Student: This site mixes greasy and aromatic side chains with acids, bases and amides, spread over helices and loops. How does a nanobody cover the nonpolar parts while satisfying the polar ones? The target is a putative Fis-like DNA-binding protein from Hahellaceae.

Target sequence: MNTETLASSTTESLADTGRPSCQLYVDQKDKPGTLRDSVDQSLARYFGQLDGLEVRDIYNMVLSEVEAPLMEQTLRFTRNNQTRAAEILGLNRGTLRKKLKQYGLL

Starting nanobody: QVQLQESGGGLVQAGGSLRLSCAASGTPIVLNVMGWYRQAPGKERELVASITPFGGTNYADSVKGRFTISRDNAKNTVYLQMNSLKPEDTAVYYCAVSTSYVAYREEDYDYWGQGTQVTVSS

Co-folded model of the target and the binder:
């Protein structure tokens, strides 16, 4: 198939591999980027949707979006061993249990 | 004052599909966590699905792969597409909204709709 996708692969959004622009663009929109990229894209979309609405107190809202799956995935990895999860997370047991209760994982 | 109105419930045969809608007023849903809960007779209300302002979704294990939550911020409406329905899905379905940053448990949701009945016949 012709790879003359320069018009269709304008290379602006999905193929950030750090490669020269003359290489063929691979359109894999469903591939996740890095964790940082995912957060950045979600926030850009969120702020773009506000359309003049005021927002407050989003710091904790944004952090909980990452912290909740961090807790859940760590518990899954340790098969619900909270002591081991606390070690992996770098938290003491009391702090871990408080966060687990907050996220409904106890 | 926030108000939520569910619609789209009804009677459906097992294997069928329904789409629930929840029209919100009094708050732009782009700012809020939205959830669908259900309660079968004699049972506790349970989370079915939730969606955050950032598009993150969460589903009960019993509905994963069959149900999809989505939202249309322009219409201020959240949806629950229910496919491959089973008699066990029979319940009153409630739309809920949380105005706080933590919405992982039922008590985190501040406003609730009146519910819509879904009945799945065998």
């Amino acid at each position: 198939m012709n790879t003359e996708t320069l018009a269709s692969s304008t290379t602006e959004s999905l193929a950030d591999t750090g490669r020269p622009s003359c290489q063929l663009y691979v359109d894999q929109k469903d591939k996740p980027g890095t964790l940082r990229d995912s957060v950045d894209q979600s926030l850009a979309r969120y702020f773009g949707q506000l359309d003049g609405l005021e927002v407050r107190d989003i710091y904790n809202m944004v952090l909980s979006e990452v912290e909740a799956p961090l807790m859940e995935q760590t518990l899954r990895f340790t098969r619900n061993n909270q002591t081991r999860a606390a070690e992996i997370l770098g938290l003491n047991r009391g702090t871990l249990r408080k966060k687990l209760k907050q996220y409904g994982l106890l | 004052q926030v108000q939520l109105q569910e619609s789209g419930g009804g009677l459906v045969q097992a294997g069928g599909s329904l789409r629930l809608s929840c029209a919100a007023s009094g708050t732009p849903i782009v700012l809020n966590v939205m959830g669908w809960y259900r309660q079968a007779p004699g049972k506790e209300r349970e989370l079915v699905a939730s969606i955050t302002p950032f598009g993150g979704t969460n589903y009960a294990d019993s509905v994963k792969g069959r149900f999809t939550i989505s939202r249309d911020n322009a219409k201020n409406t959240v949806y629950l597409q229910m496919n491959s329905l089973k008699p066990e899905d029979t319940a009153v379905y409630y739309c809920a909204v949380s105005t706080s940053y933590v919405a992982y448990r039922e008590e985190d949701y501040d406003y609730w709709g009146q519910g819509t009945q879904v009945t799945v016949s065998s």

Tutor: We can compare mutations against a reference, the best design so far, numbering each chain sequentially rather than by an antibody scheme. All structures and binding outcomes here are computed, and none has been measured.

Student: What does arginine in place of the binder's Pro28, in CDR1, do?

Tutor: Predicted binding is unchanged. Both residues rest against target Leu53, and the new charge finds no steady partner.

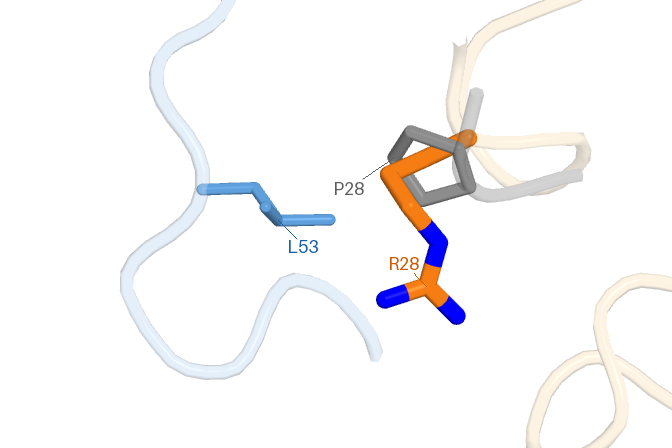
Arginine in place of Pro28 beside target Leu53, with the old side chain gray, the new one orange and target residues blue. Only one of the repeated predictions is pictured each time, with dashes for its possible hydrogen bonds; the description keeps to bonds found in a majority of the models.

Student: And alanine in place of Gly55, in CDR2?

Tutor: It is predicted to be harmless. Neither residue keeps a contact with the target. Binder Phe54 leaves target Ser42, and binder Arg105 loses its hydrogen bond to the backbone of target Lys101, at no evident cost.

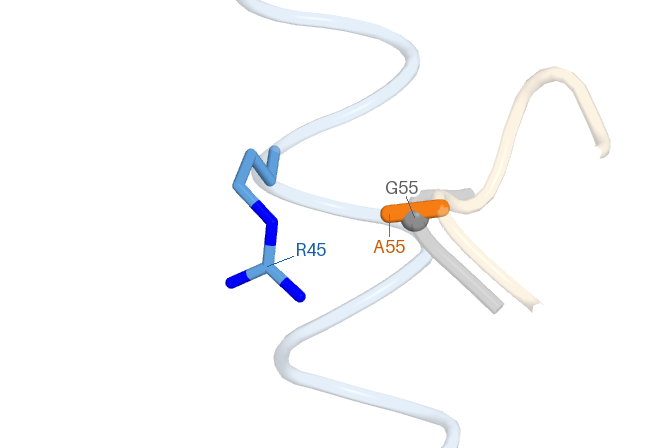
Alanine in place of Gly55, with target Arg45.

Student: What about isoleucine in place of Tyr104, in CDR3?

Tutor: That is a poorer predicted binder. The tyrosine hydrogen-bonds to the backbone of target Ser64 and lies against target Ala68 and Tyr103. Isoleucine has neither ring nor hydroxyl, which may matter here, but the mutant's placement is too uncertain to tell.

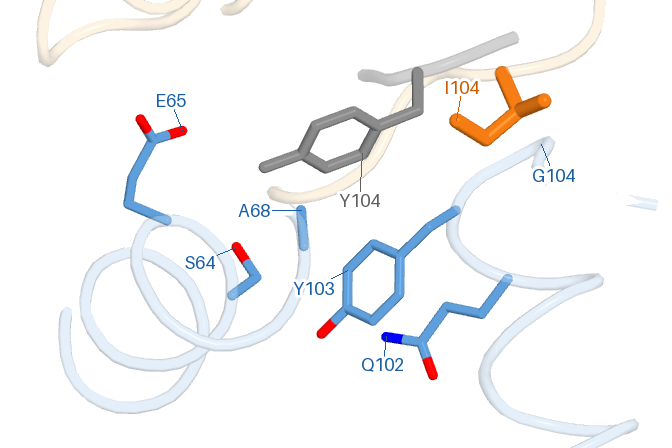
Isoleucine in place of Tyr104, with target Ser64, Ala68 and Tyr103.

Student: Suppose we have leucine in place of Tyr104 and histidine in place of Arg105.

Tutor: The design scores far below the reference. The original pair bonds to the target backbone at Ser64 and Lys101, and the arginine also touches target Gly104. No reliable binding mode emerges, and we cannot divide the blame.

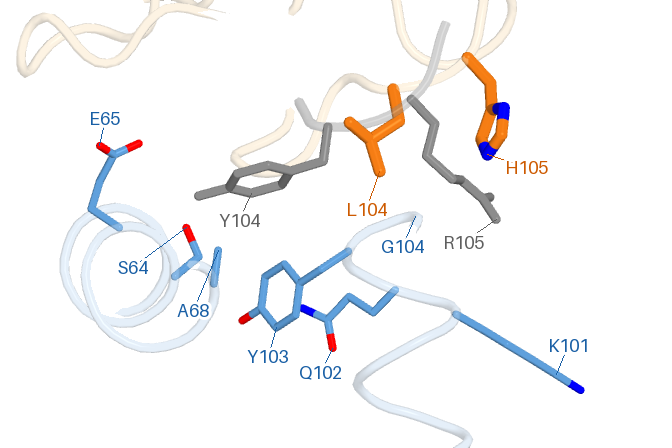
Leucine in place of Tyr104 and histidine in place of Arg105, with target Ser64, Ala68, Lys101 and Tyr103.

Student: How about asparagine in place of Thr52, in CDR2, with serine in place of Tyr104?

Tutor: Together they are predicted to impair binding greatly. Thr52 hydrogen-bonds to target Glu65 and packs against it, so two separate parts of the interface are altered. The model cannot dock this variant convincingly.

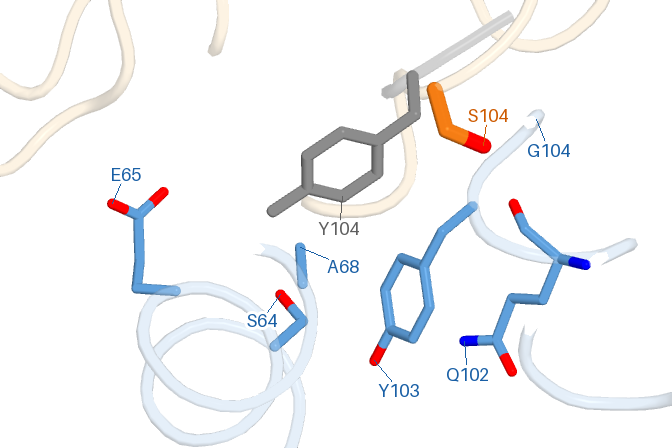
Serine in place of Tyr104, laid onto the earlier design's pose, with target Ser64, Ala68 and Tyr103.

Student: Aspartate in place of Tyr104?

Tutor: It is predicted to bind much more weakly, with no trustworthy pose. A short acid cannot cover the tyrosine's surface, and target Glu65 nearby might repel it.

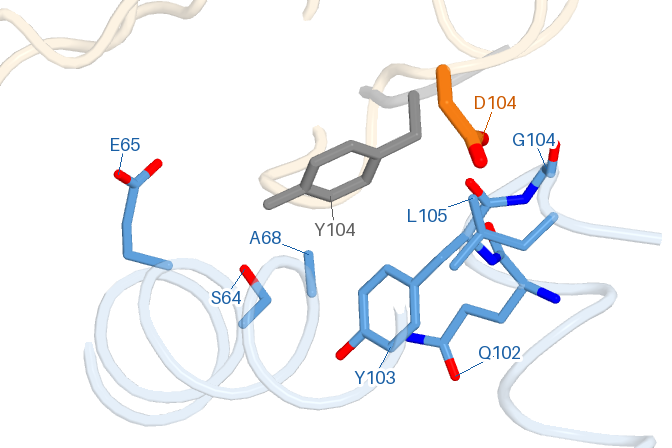
Aspartate in place of Tyr104, laid onto the earlier design's pose, with target Ser64, Glu65, Ala68 and Tyr103.

Student: And serine in place of Tyr104 by itself?

Tutor: This scores below the reference, and its position is again uncertain. A hydroxyl on a short side chain apparently cannot stand in for tyrosine in this design. The drop is smaller than with Asn52 included, suggesting that the asparagine adds its own harm.

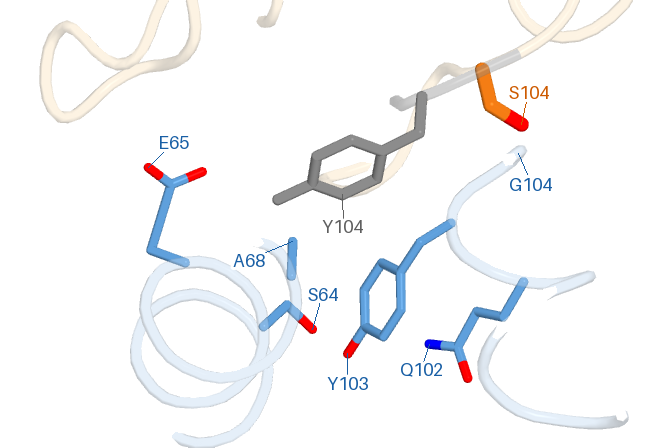
Serine in place of Tyr104, with target Ser64, Ala68 and Tyr103.

Student: What happens with arginine in place of Pro28 plus tyrosine in place of Arg105?

Tutor: This is a better predicted binder and becomes the reference. Arg28 still touches target Leu53. Tyr105 keeps the backbone bond to target Lys101 and the contact with Gly104, and now also packs against that lysine. Elsewhere, binder Val30 settles against target Tyr46 and bonds to it through its backbone, as binder Gly56 does to Glu65. Binder Tyr104 leaves Ser64 and Ala68, and Phe54 leaves Ser42. Arg28 alone was neutral, which points to the tyrosine or the combination.

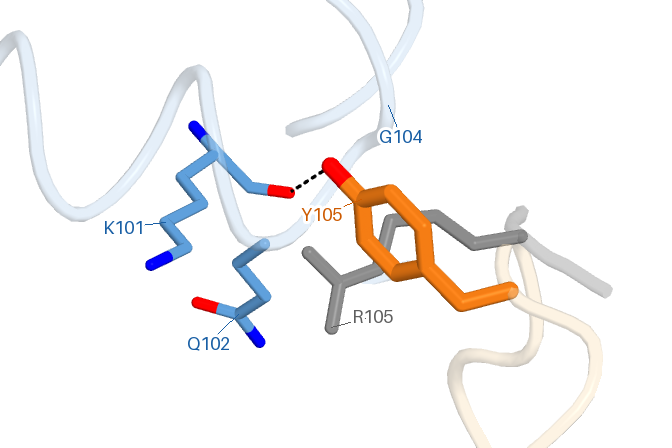
Tyrosine in place of Arg105, with target Lys101, Gln102 and Gly104.

Student: On this reference, what does serine in place of Tyr104 do?

Tutor: It scores level with the reference, which stays. The tyrosine here lies against target Tyr103 and Gly104. Serine keeps the Tyr103 contact and hydrogen-bonds to the backbone of target Gln102 and Tyr103. A mutation that hurt earlier is now tolerated, perhaps because binder Tyr105 helps hold the loop.

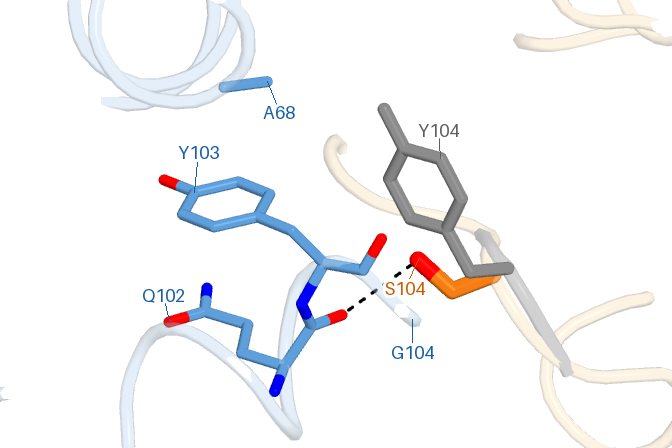
Serine in place of Tyr104, with target Gln102, Tyr103 and Gly104.

Student: And arginine in place of Tyr104?

Tutor: That is predicted to be very harmful. A long, charged side chain may fit badly where the ring meets target Tyr103 and Gly104, though there is no dependable pose to confirm it.

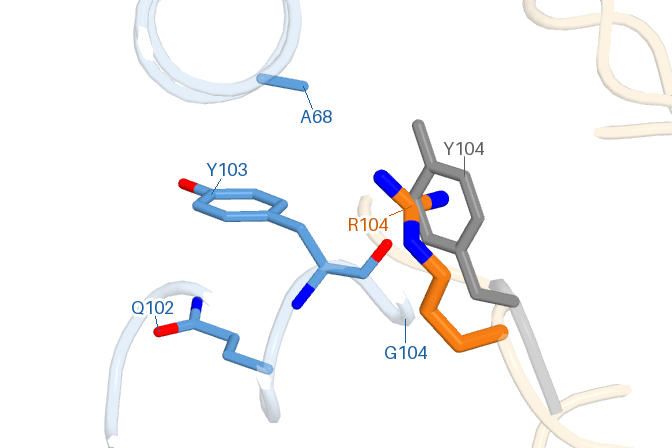
Arginine in place of Tyr104, with target Gln102, Tyr103 and Gly104.

Student: Back in CDR1, what about isoleucine in place of Val30?

Tutor: It is predicted to improve binding, and we carry it forward. Isoleucine retains the backbone hydrogen bond to target Tyr46 and the packing on Tyr46 and Leu50, while also reaching Gln49. The extra carbon probably fills out this helical patch.

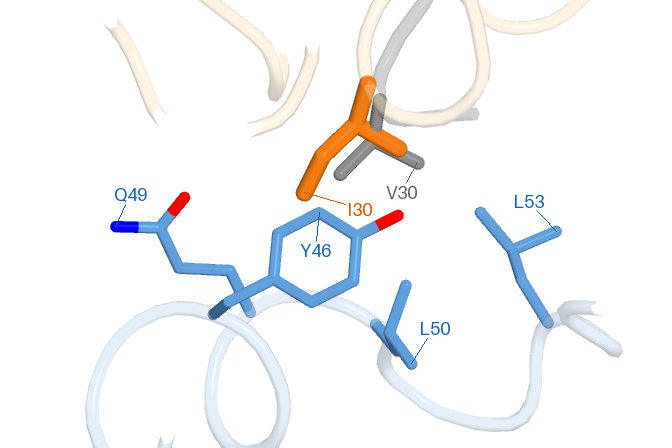
Isoleucine in place of Val30, with target Tyr46, Gln49 and Leu50.

Student: Serine in place of Gly56, in CDR2, with phenylalanine in place of Tyr109, in CDR3?

Tutor: Predicted binding stays about the same, so neither is kept. Serine hydrogen-bonds to target Glu65, as the glycine backbone did, while binder Thr52 stops packing on that glutamate. Position 109 has no steady target contact either way.

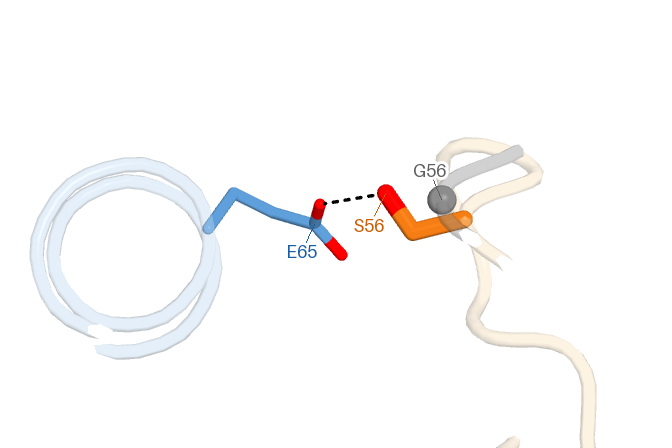
Serine in place of Gly56, with target Glu65.

Student: What does serine in place of Phe54, in CDR2, do?

Tutor: It is predicted to bind more weakly. The ring sits among target Leu43, Tyr46, Ile58, Met61, Val62 and Glu65, a largely hydrophobic pocket. Serine only hydrogen-bonds to Glu65, and binder Gly56 loses its bond there. Binder Thr99 and Tyr101 gain bonds to target Arg56, but these seemingly cannot repay the lost packing.

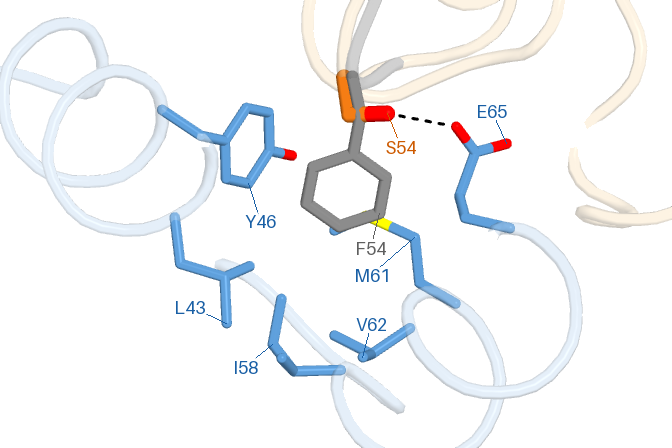
Serine in place of Phe54, with target Leu43, Tyr46, Ile58, Met61, Val62 and Glu65.

Student: Take arginine in place of Gly56 and aspartate in place of Tyr105.

Tutor: That is a far poorer predicted binder. Arg56 forms a salt bridge with target Glu72, replacing the backbone bond to Glu65. Asp105 loses steady contact altogether, even with target Lys101 nearby. Binder Leu31, Thr52 and Val102 also shed contacts. Either mutation could be responsible, and a new salt bridge clearly guarantees nothing.

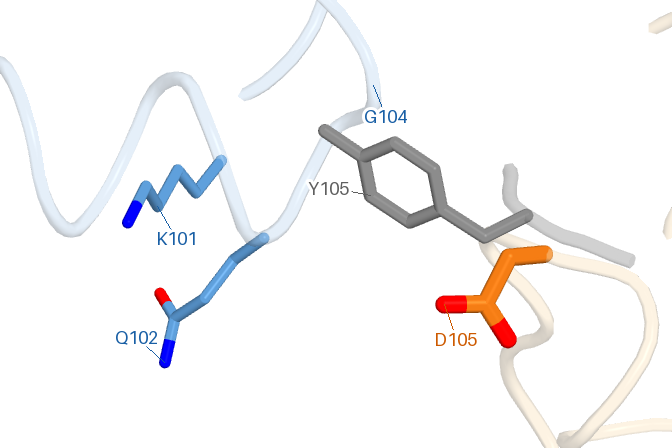
Aspartate in place of Tyr105, with target Lys101, Gln102 and Gly104.

Student: Leucine in place of Phe54?

Tutor: It is predicted to bind more tightly and becomes the reference. Leucine keeps the pocket contacts except target Ile58. Binder Tyr101 shifts from target Asn60 and Ser64 to pack on Asp57 and bond to the Arg56 backbone. Serine produced a similar shift, so the advantage may lie in allowing it while still filling the pocket.

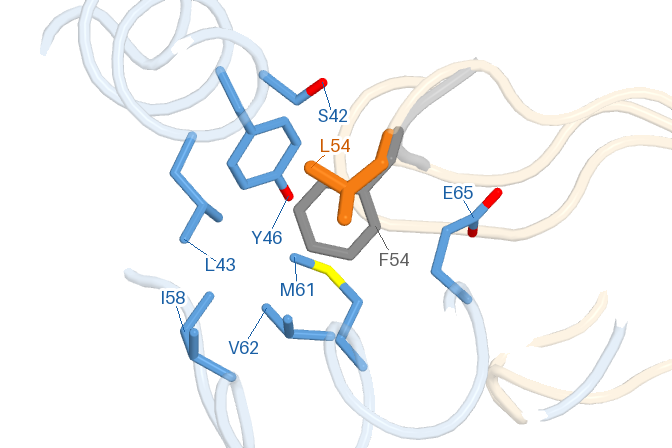
Leucine in place of Phe54, with target Leu43, Tyr46, Ile58, Met61, Val62 and Glu65.

Student: And phenylalanine in place of Leu31, in CDR1?

Tutor: This scores below the reference. Leucine touches target Val55, and the ring adds Leu50 and Leu53. However, binder Pro53 loses target Tyr46, and binder Tyr101 gives up Arg56 and Asp57 for Asn60. The bulk may gain local contact at the expense of the other loops.

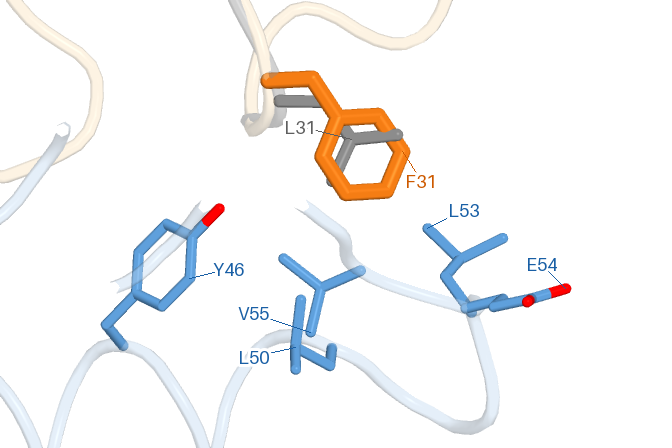
Phenylalanine in place of Leu31, with target Leu50, Leu53 and Val55.

Student: What if we restore arginine in place of Tyr105?

Tutor: It is predicted to be neutral, and tyrosine stays. Arginine only grazes target Lys101 and Gln102, without the backbone bond, and binder Tyr104 loses target Gly104. The contacts do not explain why this costs so little, but the tyrosine looks dispensable in this design.

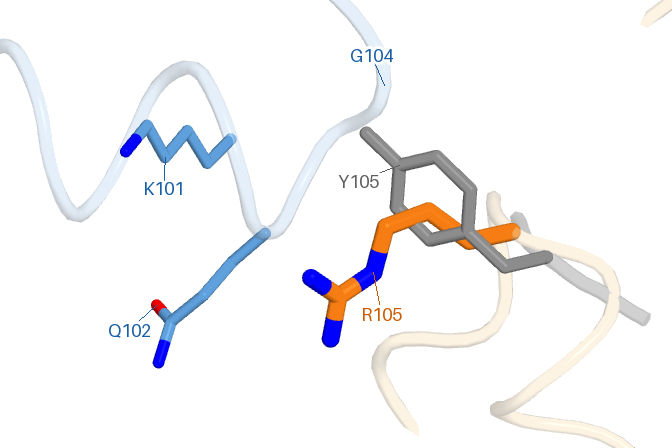
Arginine in place of Tyr105, with target Lys101, Gln102 and Gly104.

Student: Lysine in place of Arg28, together with glutamate in place of Tyr101, in CDR3?

Tutor: The pair is predicted to impair binding severely. Lys28 still touches target Leu53. Glu101 keeps target Met61 and meets Asn60, but loses the Arg56 backbone bond and the Asp57 contact. Binder Ile30 also loses its bond to Tyr46. An acid near target Asp57 is a plausible culprit, though neither mutation is isolated.

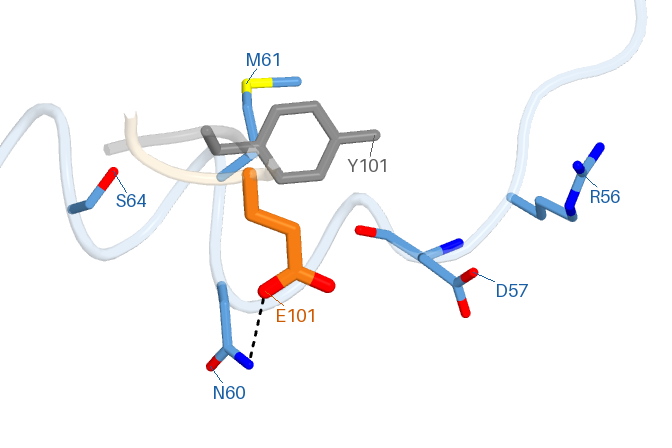
Glutamate in place of Tyr101, with target Arg56, Asp57, Asn60 and Met61.

Student: And isoleucine in place of Tyr101?

Tutor: It is a poorer predicted binder. Like glutamate, it lies against target Asn60 and Met61 and misses Arg56 and Asp57. Hydrophobicity alone seems insufficient without tyrosine's reach and hydrogen bonding.

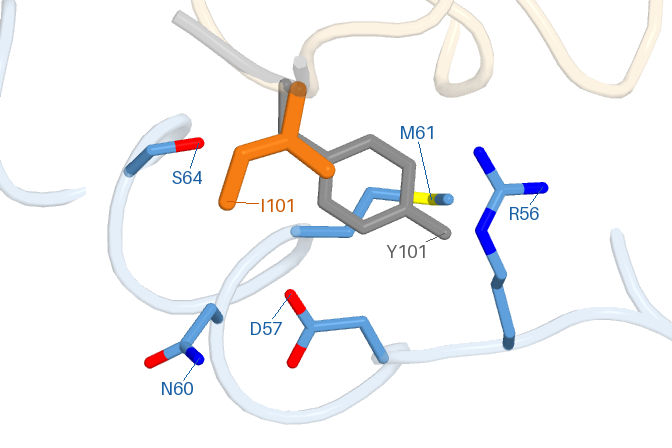
Isoleucine in place of Tyr101, with target Arg56, Asp57, Asn60 and Met61.

Student: Which design is best overall?

Tutor: The one carrying Arg28, Ile30, Leu54 and Tyr105. It scores far above the start, with a confidently modelled interface.

Final nanobody: QVQLQESGGGLVQAGGSLRLSCAASGTRIILNVMGWYRQAPGKERELVASITPLGGTNYADSVKGRFTISRDNAKNTVYLQMNSLKPEDTAVYYCAVSTSYVAYYEEDYDYWGQGTQVTVSS

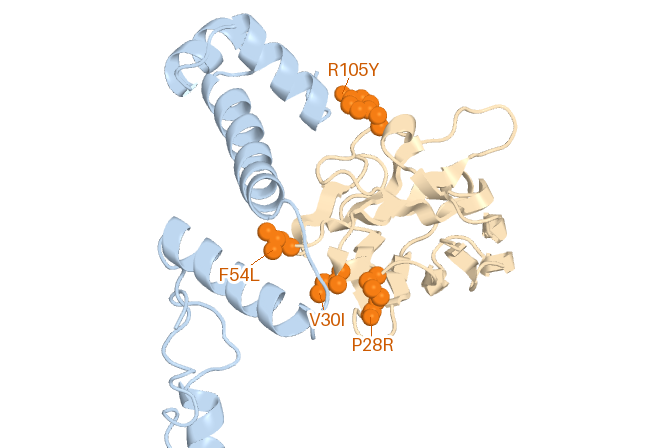
The final complex, with the target pale blue, the binder pale orange and side chains that differ from the start as orange spheres.

Student: So what does this target want?

Tutor: The predictions favor hydrophobic side chains of fitting size: leucine at binder position 54 in the pocket around target Leu43, Tyr46, Met61 and Val62, isoleucine at 30 against Tyr46, Gln49 and Leu50, and leucine at 31 on Val55. Around these, they favor binder Tyr101 reaching the target's Arg56 backbone, and they retain the hydrogen bonds from binder Thr52 to Glu65 and framework Asn73 to Gln49.

Near the target's C-terminus, tyrosine is the safest choice at binder 104, where serine's success depends on context, and tyrosine or arginine serves at 105. Position 28 takes proline or arginine. The predictions argue against serine at 54, phenylalanine at 31, isoleucine at 101 or 104 and a charge at 104, and less certainly against acids at 101 and 105.